# Tuning an antibody against a bacterial zinc finger protein

The starting design is an antibody Fv modelled against a bacterial DksA/TraR C4-type zinc finger domain-containing protein. Every structure and outcome here is computed, and none is measured. Numbering is sequential along each chain.

Target: MNKEKLEAIKNELEDEKALLEVKIDTLEKGEDFGSDVDSLEEETDESEAWENQSSASQELRQRLADIDLALEKIDKETYGKCEECGEDLGAEMIQINSTSRLCRPCKKLAREGEAI

Starting design: VH: EVQLVESGGGLVQPGGSLRLSCAASGFTFDDYFMNWVRQAPGKGLEWVGEIRSELFSYTTHYAESVKGRFTISRDDSKNSLYLQMNSLKTEDTAVYYCARRILRLLPPSNPESGLDPWGQGTTVTVSS VL: DIVMTQTPLSLSVTPGQPASISCKSSQSLLVSEGRSRLNWVLQKPGQSPQRLIYEASKRASGVPDRFSGSGSGTDFTLKISRVEAEDVGVYYCMQDWPPITFGQGTKLEIK

Both chains converge on the target loop from Glu83 to Glu87. Arginines pair with its glutamates, while heavy-chain Phe33 and Phe56 rest against its Cys85. To one side, heavy-chain leucines cover target Pro105 and Leu109. To the other, light-chain CDR-L1 meets the target helix carrying Leu69 and Lys76. This design is our first running best.

## Heavy-chain Asn110 to Gly, light-chain Arg35 to Lys and Trp97 to Phe

Heavy-chain Asn110 has no stable contact. Light-chain Arg35 pairs with target Glu83 and Glu84, and light-chain Trp97 touches target Gly86 and hydrogen-bonds to the Glu83 backbone. Are these mutations tolerated? Yes, predicted affinity is about unchanged.

The lysine loses both salt bridges, the phenylalanine keeps only the packing, and the glycine stays uninvolved. Those polar contacts appear dispensable.

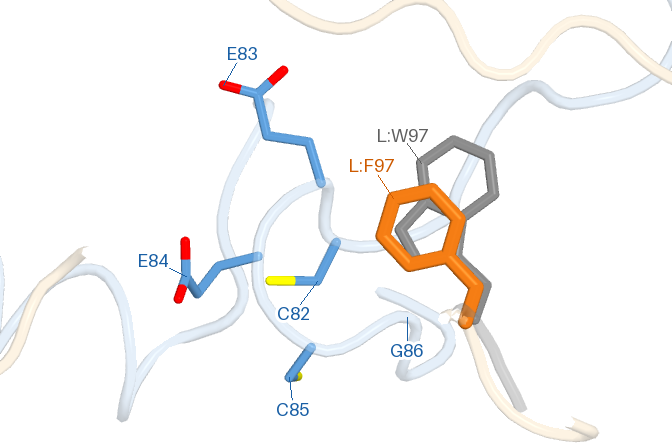
Light-chain Trp97 to Phe, with the old side chain gray, the new one orange and target Cys82 through Gly86 blue. These views use one predicted model apiece and draw its polar contacts as dashes; the description keeps to bonds found in a majority of the models.

## Light-chain Ser28 to Ile

The serine rests against target Lys76. Should isoleucine be considered a downgrade? No, it is predicted to be a lateral move.

Isoleucine also reaches target Glu72, but neighbouring contacts with target Leu69 and Glu83 slip, perhaps cancelling any benefit.

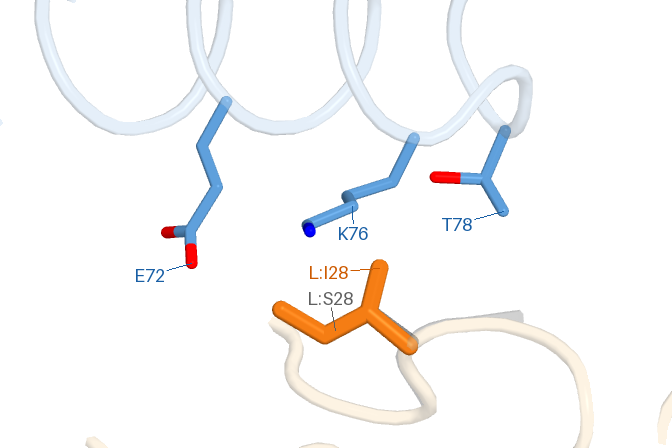
Light-chain Ser28 to Ile beside target Glu72, Lys76 and Thr78.

## Light-chain Arg37 to Tyr

This arginine holds target Glu84 through a salt bridge and a hydrogen bond to its backbone. Is tyrosine worth it? Not for binding, where no change is expected.

Tyrosine lies against target Glu83 and Glu84 and bonds to the Glu83 backbone, apparently a fair exchange for the charge.

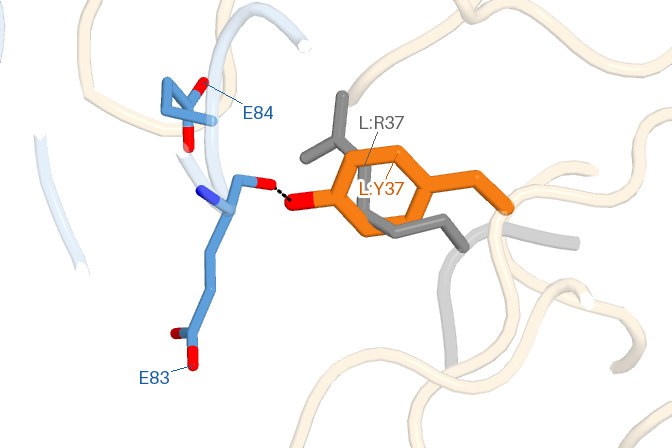
Light-chain Arg37 to Tyr beside target Glu83 and Glu84.

## Heavy-chain Leu103 to Ile

The leucine sits on target Glu84 and Cys85. Would isoleucine help or hurt? Neither, really, in the prediction.

It touches the same residues, as might be expected of an equally large, equally hydrophobic side chain.

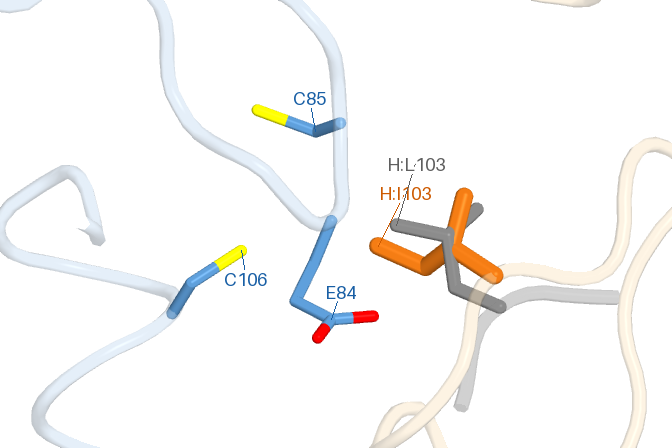
Heavy-chain Leu103 to Ile near target Glu84, Cys85 and Cys106.

## Heavy-chain Leu105 to Lys and Leu106 to Ile

Both leucines touch target Leu109, and the first also meets target Glu84 and Ala110. Will this mutant engage the target more strongly? No, about as strongly, as modelled.

The lysine only grazes target Leu109 and Gly113, and the isoleucine has no lasting contact. The contacts do not explain why losing this packing costs so little.

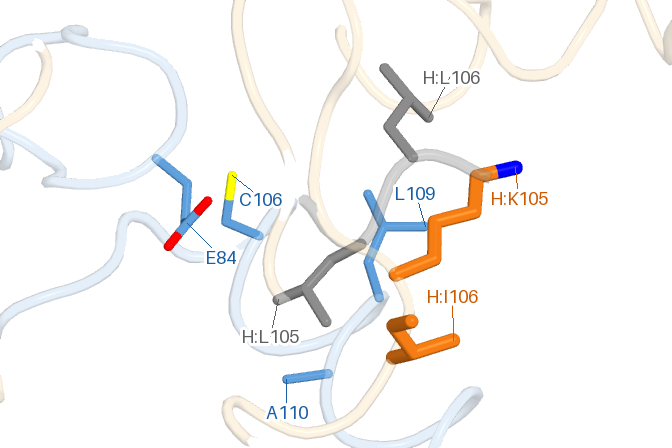
Heavy-chain Leu105 to Lys and Leu106 to Ile near target Glu84, Cys106, Leu109 and Ala110.

## Light-chain Leu30 to Tyr

The leucine leans on target Leu69. In what direction, if any, would tyrosine move binding? Upward, the prediction says, and this mutant becomes the running best.

Tyrosine lies against target Glu72 and Lys76 and hydrogen-bonds to the glutamate, while light-chain Ser32 takes over the contact with target Leu69. The longer side chain probably helps by reaching this charged stretch of helix, whose side chains offer carbon stems as well as polar tips.

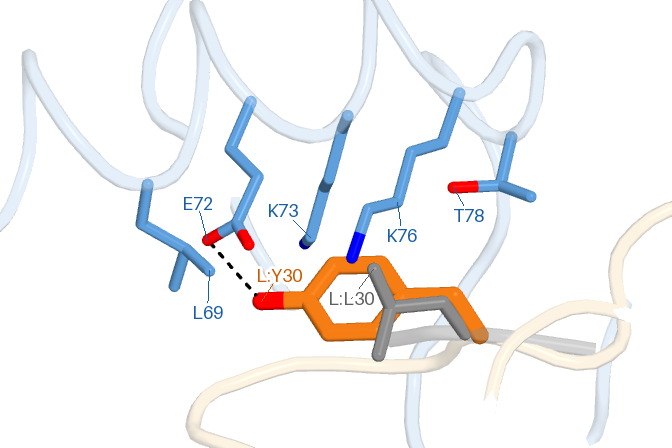
Light-chain Leu30 to Tyr near target Leu69, Glu72 and Lys76, with the old binder laid onto the new pose.

## Heavy-chain Pro108 to Leu, light-chain Trp97 to Phe

In the new running best, the proline touches target Gly113, and the tryptophan covers target Lys81 through Glu83 and Gly86. Is the pair tolerated without loss of affinity? Yes, computed affinity holds level.

The leucine makes no stable contact, while the phenylalanine settles along target Glu83 through Gly86. A smaller aromatic ring seems sufficient against this loop.

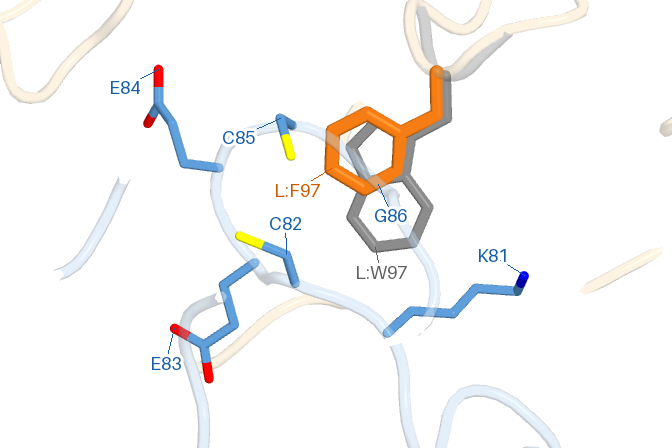
Light-chain Trp97 to Phe against target Lys81 through Gly86.

## Heavy-chain Leu55 to Ile and Arg104 to Lys

The leucine contacts target Pro105, Lys108 and Leu109, and the arginine forms a salt bridge with target Glu84. Is this mutant a downgrade from the running best? No, the prediction is essentially a sideways step.

Isoleucine keeps the same partners, and the lysine offers a backbone hydrogen bond to target Glu84 in place of the bridge. That charge pair looks replaceable.

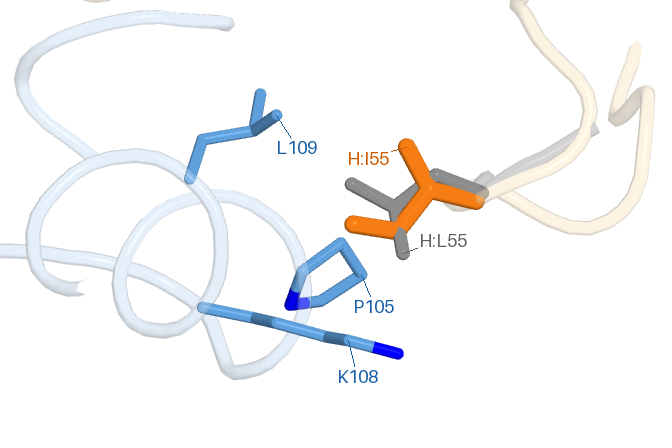
Heavy-chain Leu55 to Ile beside target Pro105, Lys108 and Leu109.

## Heavy-chain Leu55 to Ile and Leu105 to Gly, light-chain Tyr30 to Leu

The two leucines cover the target helix around Leu109, with the second also touching target Glu84. The tyrosine holds target Glu72 and Lys76. Is the combination worth it? Probably not, since binding is predicted to fall.

Isoleucine retains only target Leu109, which the glycine merely brushes, and light-chain Leu30 returns to target Leu69. Undoing the earlier gain is a likely cause, though thinner heavy-chain packing may contribute.

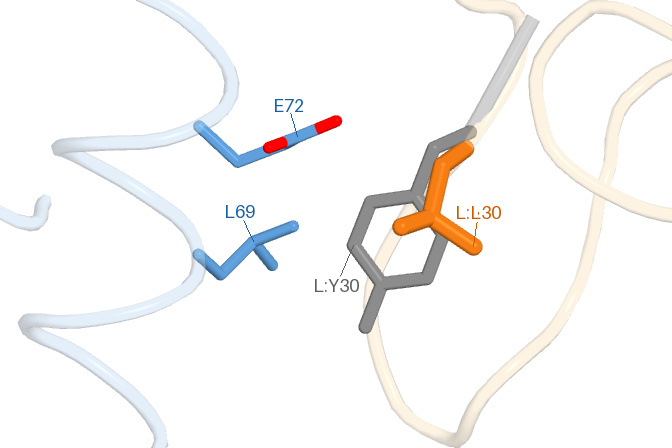
Light-chain Tyr30 to Leu near target Leu69 and Glu72, with the old binder laid onto the new pose.

## Heavy-chain Phe33 to Arg, light-chain Glu33 to Gly and Trp97 to Phe

Heavy-chain Phe33 rests on target Cys85, light-chain Glu33 pairs with target Arg101, and the tryptophan lines the target's acidic loop. Would these mutations help or hurt? Hurt, and badly, according to the prediction.

The mutant cannot be placed reliably on the target, so its contacts are unknown. Because the tryptophan mutation is tolerated elsewhere, suspicion falls on forcing a charge against target Cys85, or on loosening CDR-L1 with glycine.

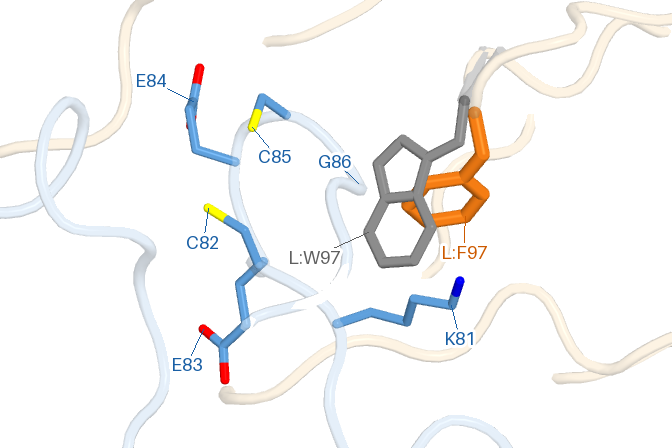
Light-chain Trp97 to Phe near target Lys81 through Gly86, with the mutant laid onto the earlier design's pose.

## Light-chain Glu33 to Met

Here the glutamate that pairs with target Arg101 changes alone. Will methionine let the binder engage more strongly? No, modelled binding is about the same.

Methionine only skims target Leu69 and Arg101. Losing this salt bridge is therefore unlikely, by itself, to explain the previous mutant's large drop.

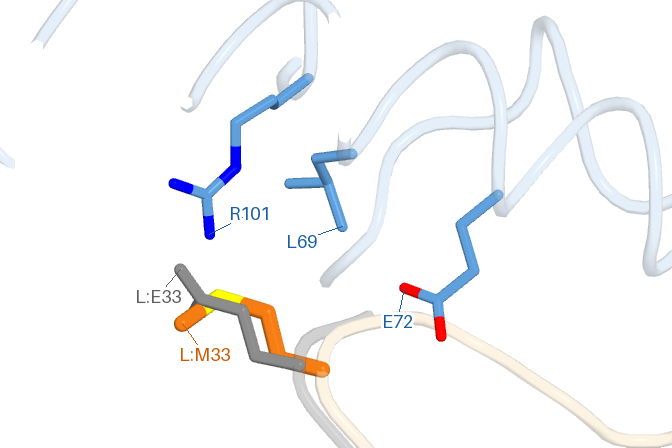
Light-chain Glu33 to Met near target Leu69, Glu72 and Arg101.

## Heavy-chain Pro107 to Ile and Pro108 to His, light-chain Tyr30 to Gln

The first proline has no regular partner, the second touches target Gly113, and the tyrosine engages target Glu72 and Lys76. Which way, if any, would these mutations move binding? It is predicted to stay put.

The isoleucine remains uninvolved, and the histidine meets target Gly113 and Ile116. Glutamine still reaches the tyrosine's partners, though only faintly. That reach may suffice, or the histidine may compensate.

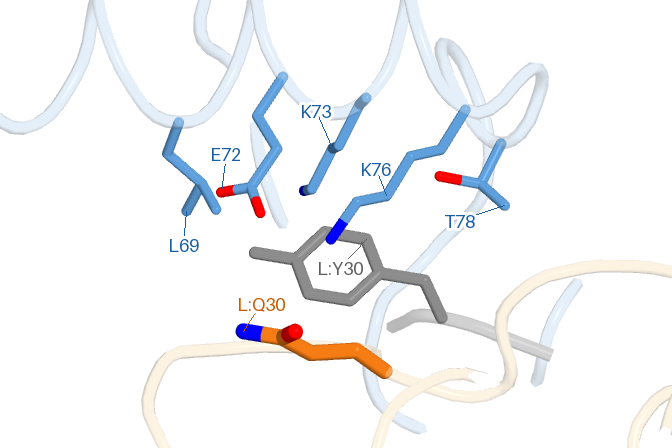
Light-chain Tyr30 to Gln near target Glu72, Lys73 and Lys76.

## Light-chain Tyr30 to Leu, Arg35 to Lys and Trp97 to Phe

The tyrosine sits on target Glu72 and Lys76, the arginine pairs with target Glu83, and the tryptophan lines the surrounding loop. Are all three mutations tolerated? No, predicted affinity drops.

Leucine falls back to target Leu69, lysine disengages, and phenylalanine keeps only target Glu83. The latter two mutations also appear in the neutral first mutant, so losing the tyrosine is the likeliest cause.

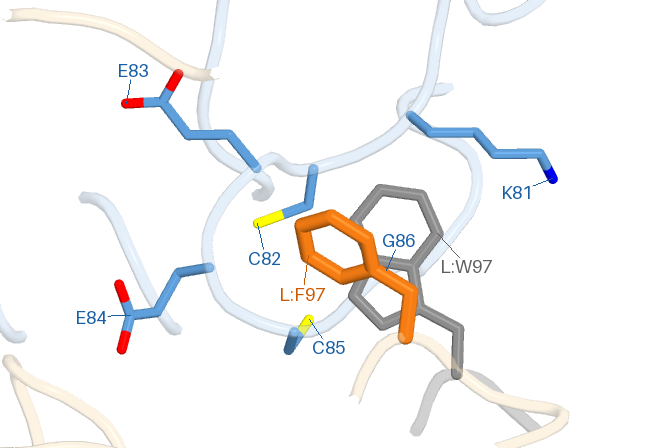
Light-chain Trp97 to Phe alongside target Lys81 through Gly86.

## Heavy-chain Arg101 to Leu

This arginine touches target Cys85 and hydrogen-bonds to its backbone. Should leucine count as a downgrade? No, it is computed to be a lateral move.

Leucine makes no persistent contact, but light-chain Trp97 now touches target Cys85. The hydrogen bond seems to add little.

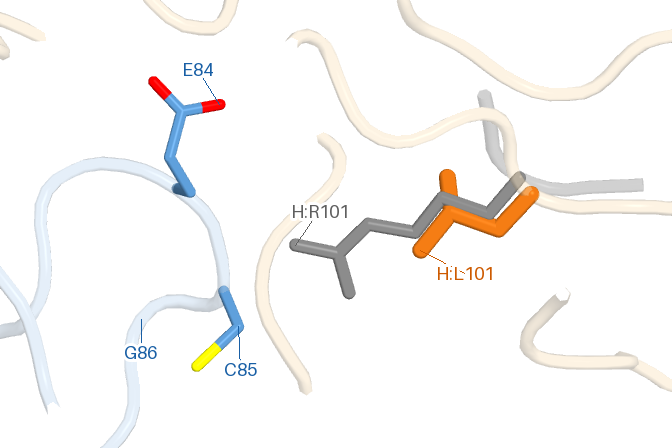
Heavy-chain Arg101 to Leu near target Glu84, Cys85 and Gly86.

## Heavy-chain Tyr32 to Leu and Arg52 to Tyr

Heavy-chain Tyr32 has no stable target contact. The arginine forms a salt bridge with target Glu87 and bonds to the backbone of target Cys85. Is this pair worth it? Probably, yes. A gain in binding is predicted, and both mutations join light-chain Tyr30 in the running best.

The new tyrosine lies against target Glu87 and hydrogen-bonds to it, while the leucine stays off the target. Elsewhere, heavy-chain Leu105 picks up target Leu102. The loops may be settling differently, but neither mutation can be credited alone.

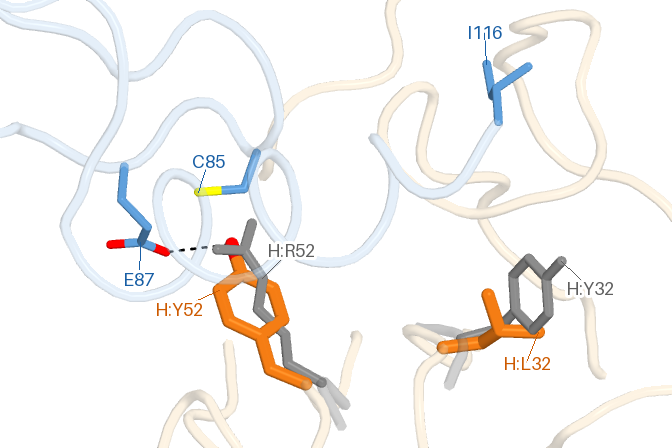
Heavy-chain Arg52 to Tyr and Tyr32 to Leu with target Cys85, Glu87 and Ile116.

## Light-chain Tyr30 to Phe and Trp97 to Phe

The tyrosine hydrogen-bonds to target Glu72, touches target Lys76 and now makes a backbone hydrogen bond with target Thr78. The tryptophan spans the acidic loop. Would two phenylalanines help or hurt? Neither is expected.

Light-chain Phe30 loses the bond to the glutamate, keeps the backbone bond and lies along target Leu69, Glu72, Lys73 and Lys76. Light-chain Phe97 retains target Lys81 and Gly86. Ring packing can apparently stand in for the tyrosine's hydroxyl.

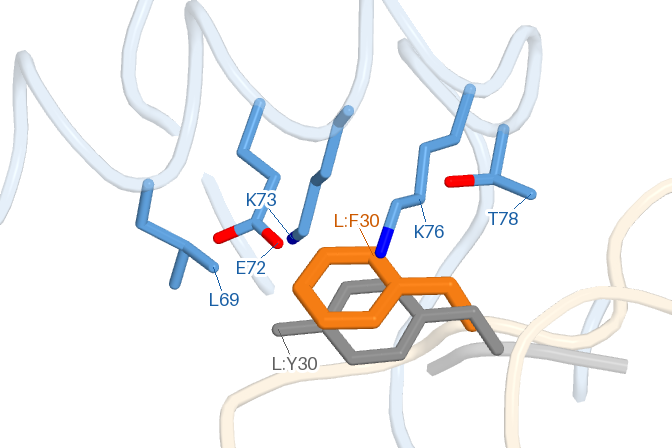
Light-chain Tyr30 to Phe among target Leu69, Glu72, Lys73, Lys76 and Thr78.

## Heavy-chain Tyr52 to Arg and Pro108 to Leu, light-chain Pro99 to Val

The tyrosine bonds to target Glu87, while neither proline has a lasting contact in the running best. Will this mutant engage the target more strongly? Yes, the prediction is stronger binding, and it becomes the running best.

Arginine restores the salt bridge with target Glu87, and light-chain Arg37 gains hydrogen bonds to the backbone of target Glu83 and Glu84. Neither the leucine nor the valine settles on the target. Replacing prolines may let the loops adjust, but the three effects cannot be separated.

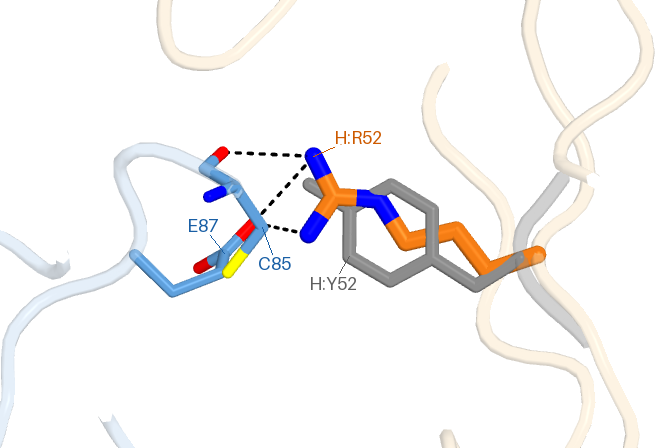
Heavy-chain Tyr52 to Arg beside target Cys85 and Glu87.

## The resulting design

That mutant is the overall best, predicted to be far better than the start and with a confidently modelled interface. It carries heavy-chain Tyr32 to Leu and Pro108 to Leu, plus light-chain Leu30 to Tyr and Pro99 to Val. Heavy-chain position 52 is back to its original arginine.

Final design: VH: EVQLVESGGGLVQPGGSLRLSCAASGFTFDDLFMNWVRQAPGKGLEWVGEIRSELFSYTTHYAESVKGRFTISRDDSKNSLYLQMNSLKTEDTAVYYCARRILRLLPLSNPESGLDPWGQGTTVTVSS VL: DIVMTQTPLSLSVTPGQPASISCKSSQSLYVSEGRSRLNWVLQKPGQSPQRLIYEASKRASGVPDRFSGSGSGTDFTLKISRVEAEDVGVYYCMQDWPVITFGQGTKLEIK

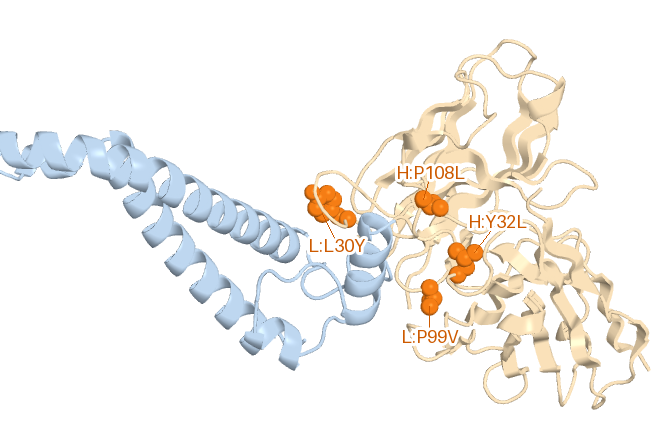
The whole final complex, with the target pale blue, the binder pale orange and side chains that differ from the start as orange spheres.

## What this target wants

The predictions favor an aromatic side chain at light-chain position 30, reaching target Glu72 and Lys76. Tyrosine there is the only gain traced to a single mutation, and phenylalanine appears to serve similarly.

Around the target's acidic loop, the favored design pairs heavy-chain Arg52 with target Glu87 and light-chain Arg35 with target Glu83, while light-chain Arg37 holds the loop's backbone. Several salt bridges prove replaceable, and either tryptophan or phenylalanine can serve at light-chain position 97. Heavy-chain Phe33, Leu55, Phe56 and Leu105 provide hydrophobic cover for target Cys85 and the helix around target Leu109, although the last of these tolerates lysine. The retained mutations outside the interface may help indirectly, but contacts do not show how.

The predictions argue against leucine at light-chain position 30. They also suggest caution with arginine at heavy-chain position 33, and with glycine at light-chain position 33 or heavy-chain position 105, though each of those appears only alongside other mutations.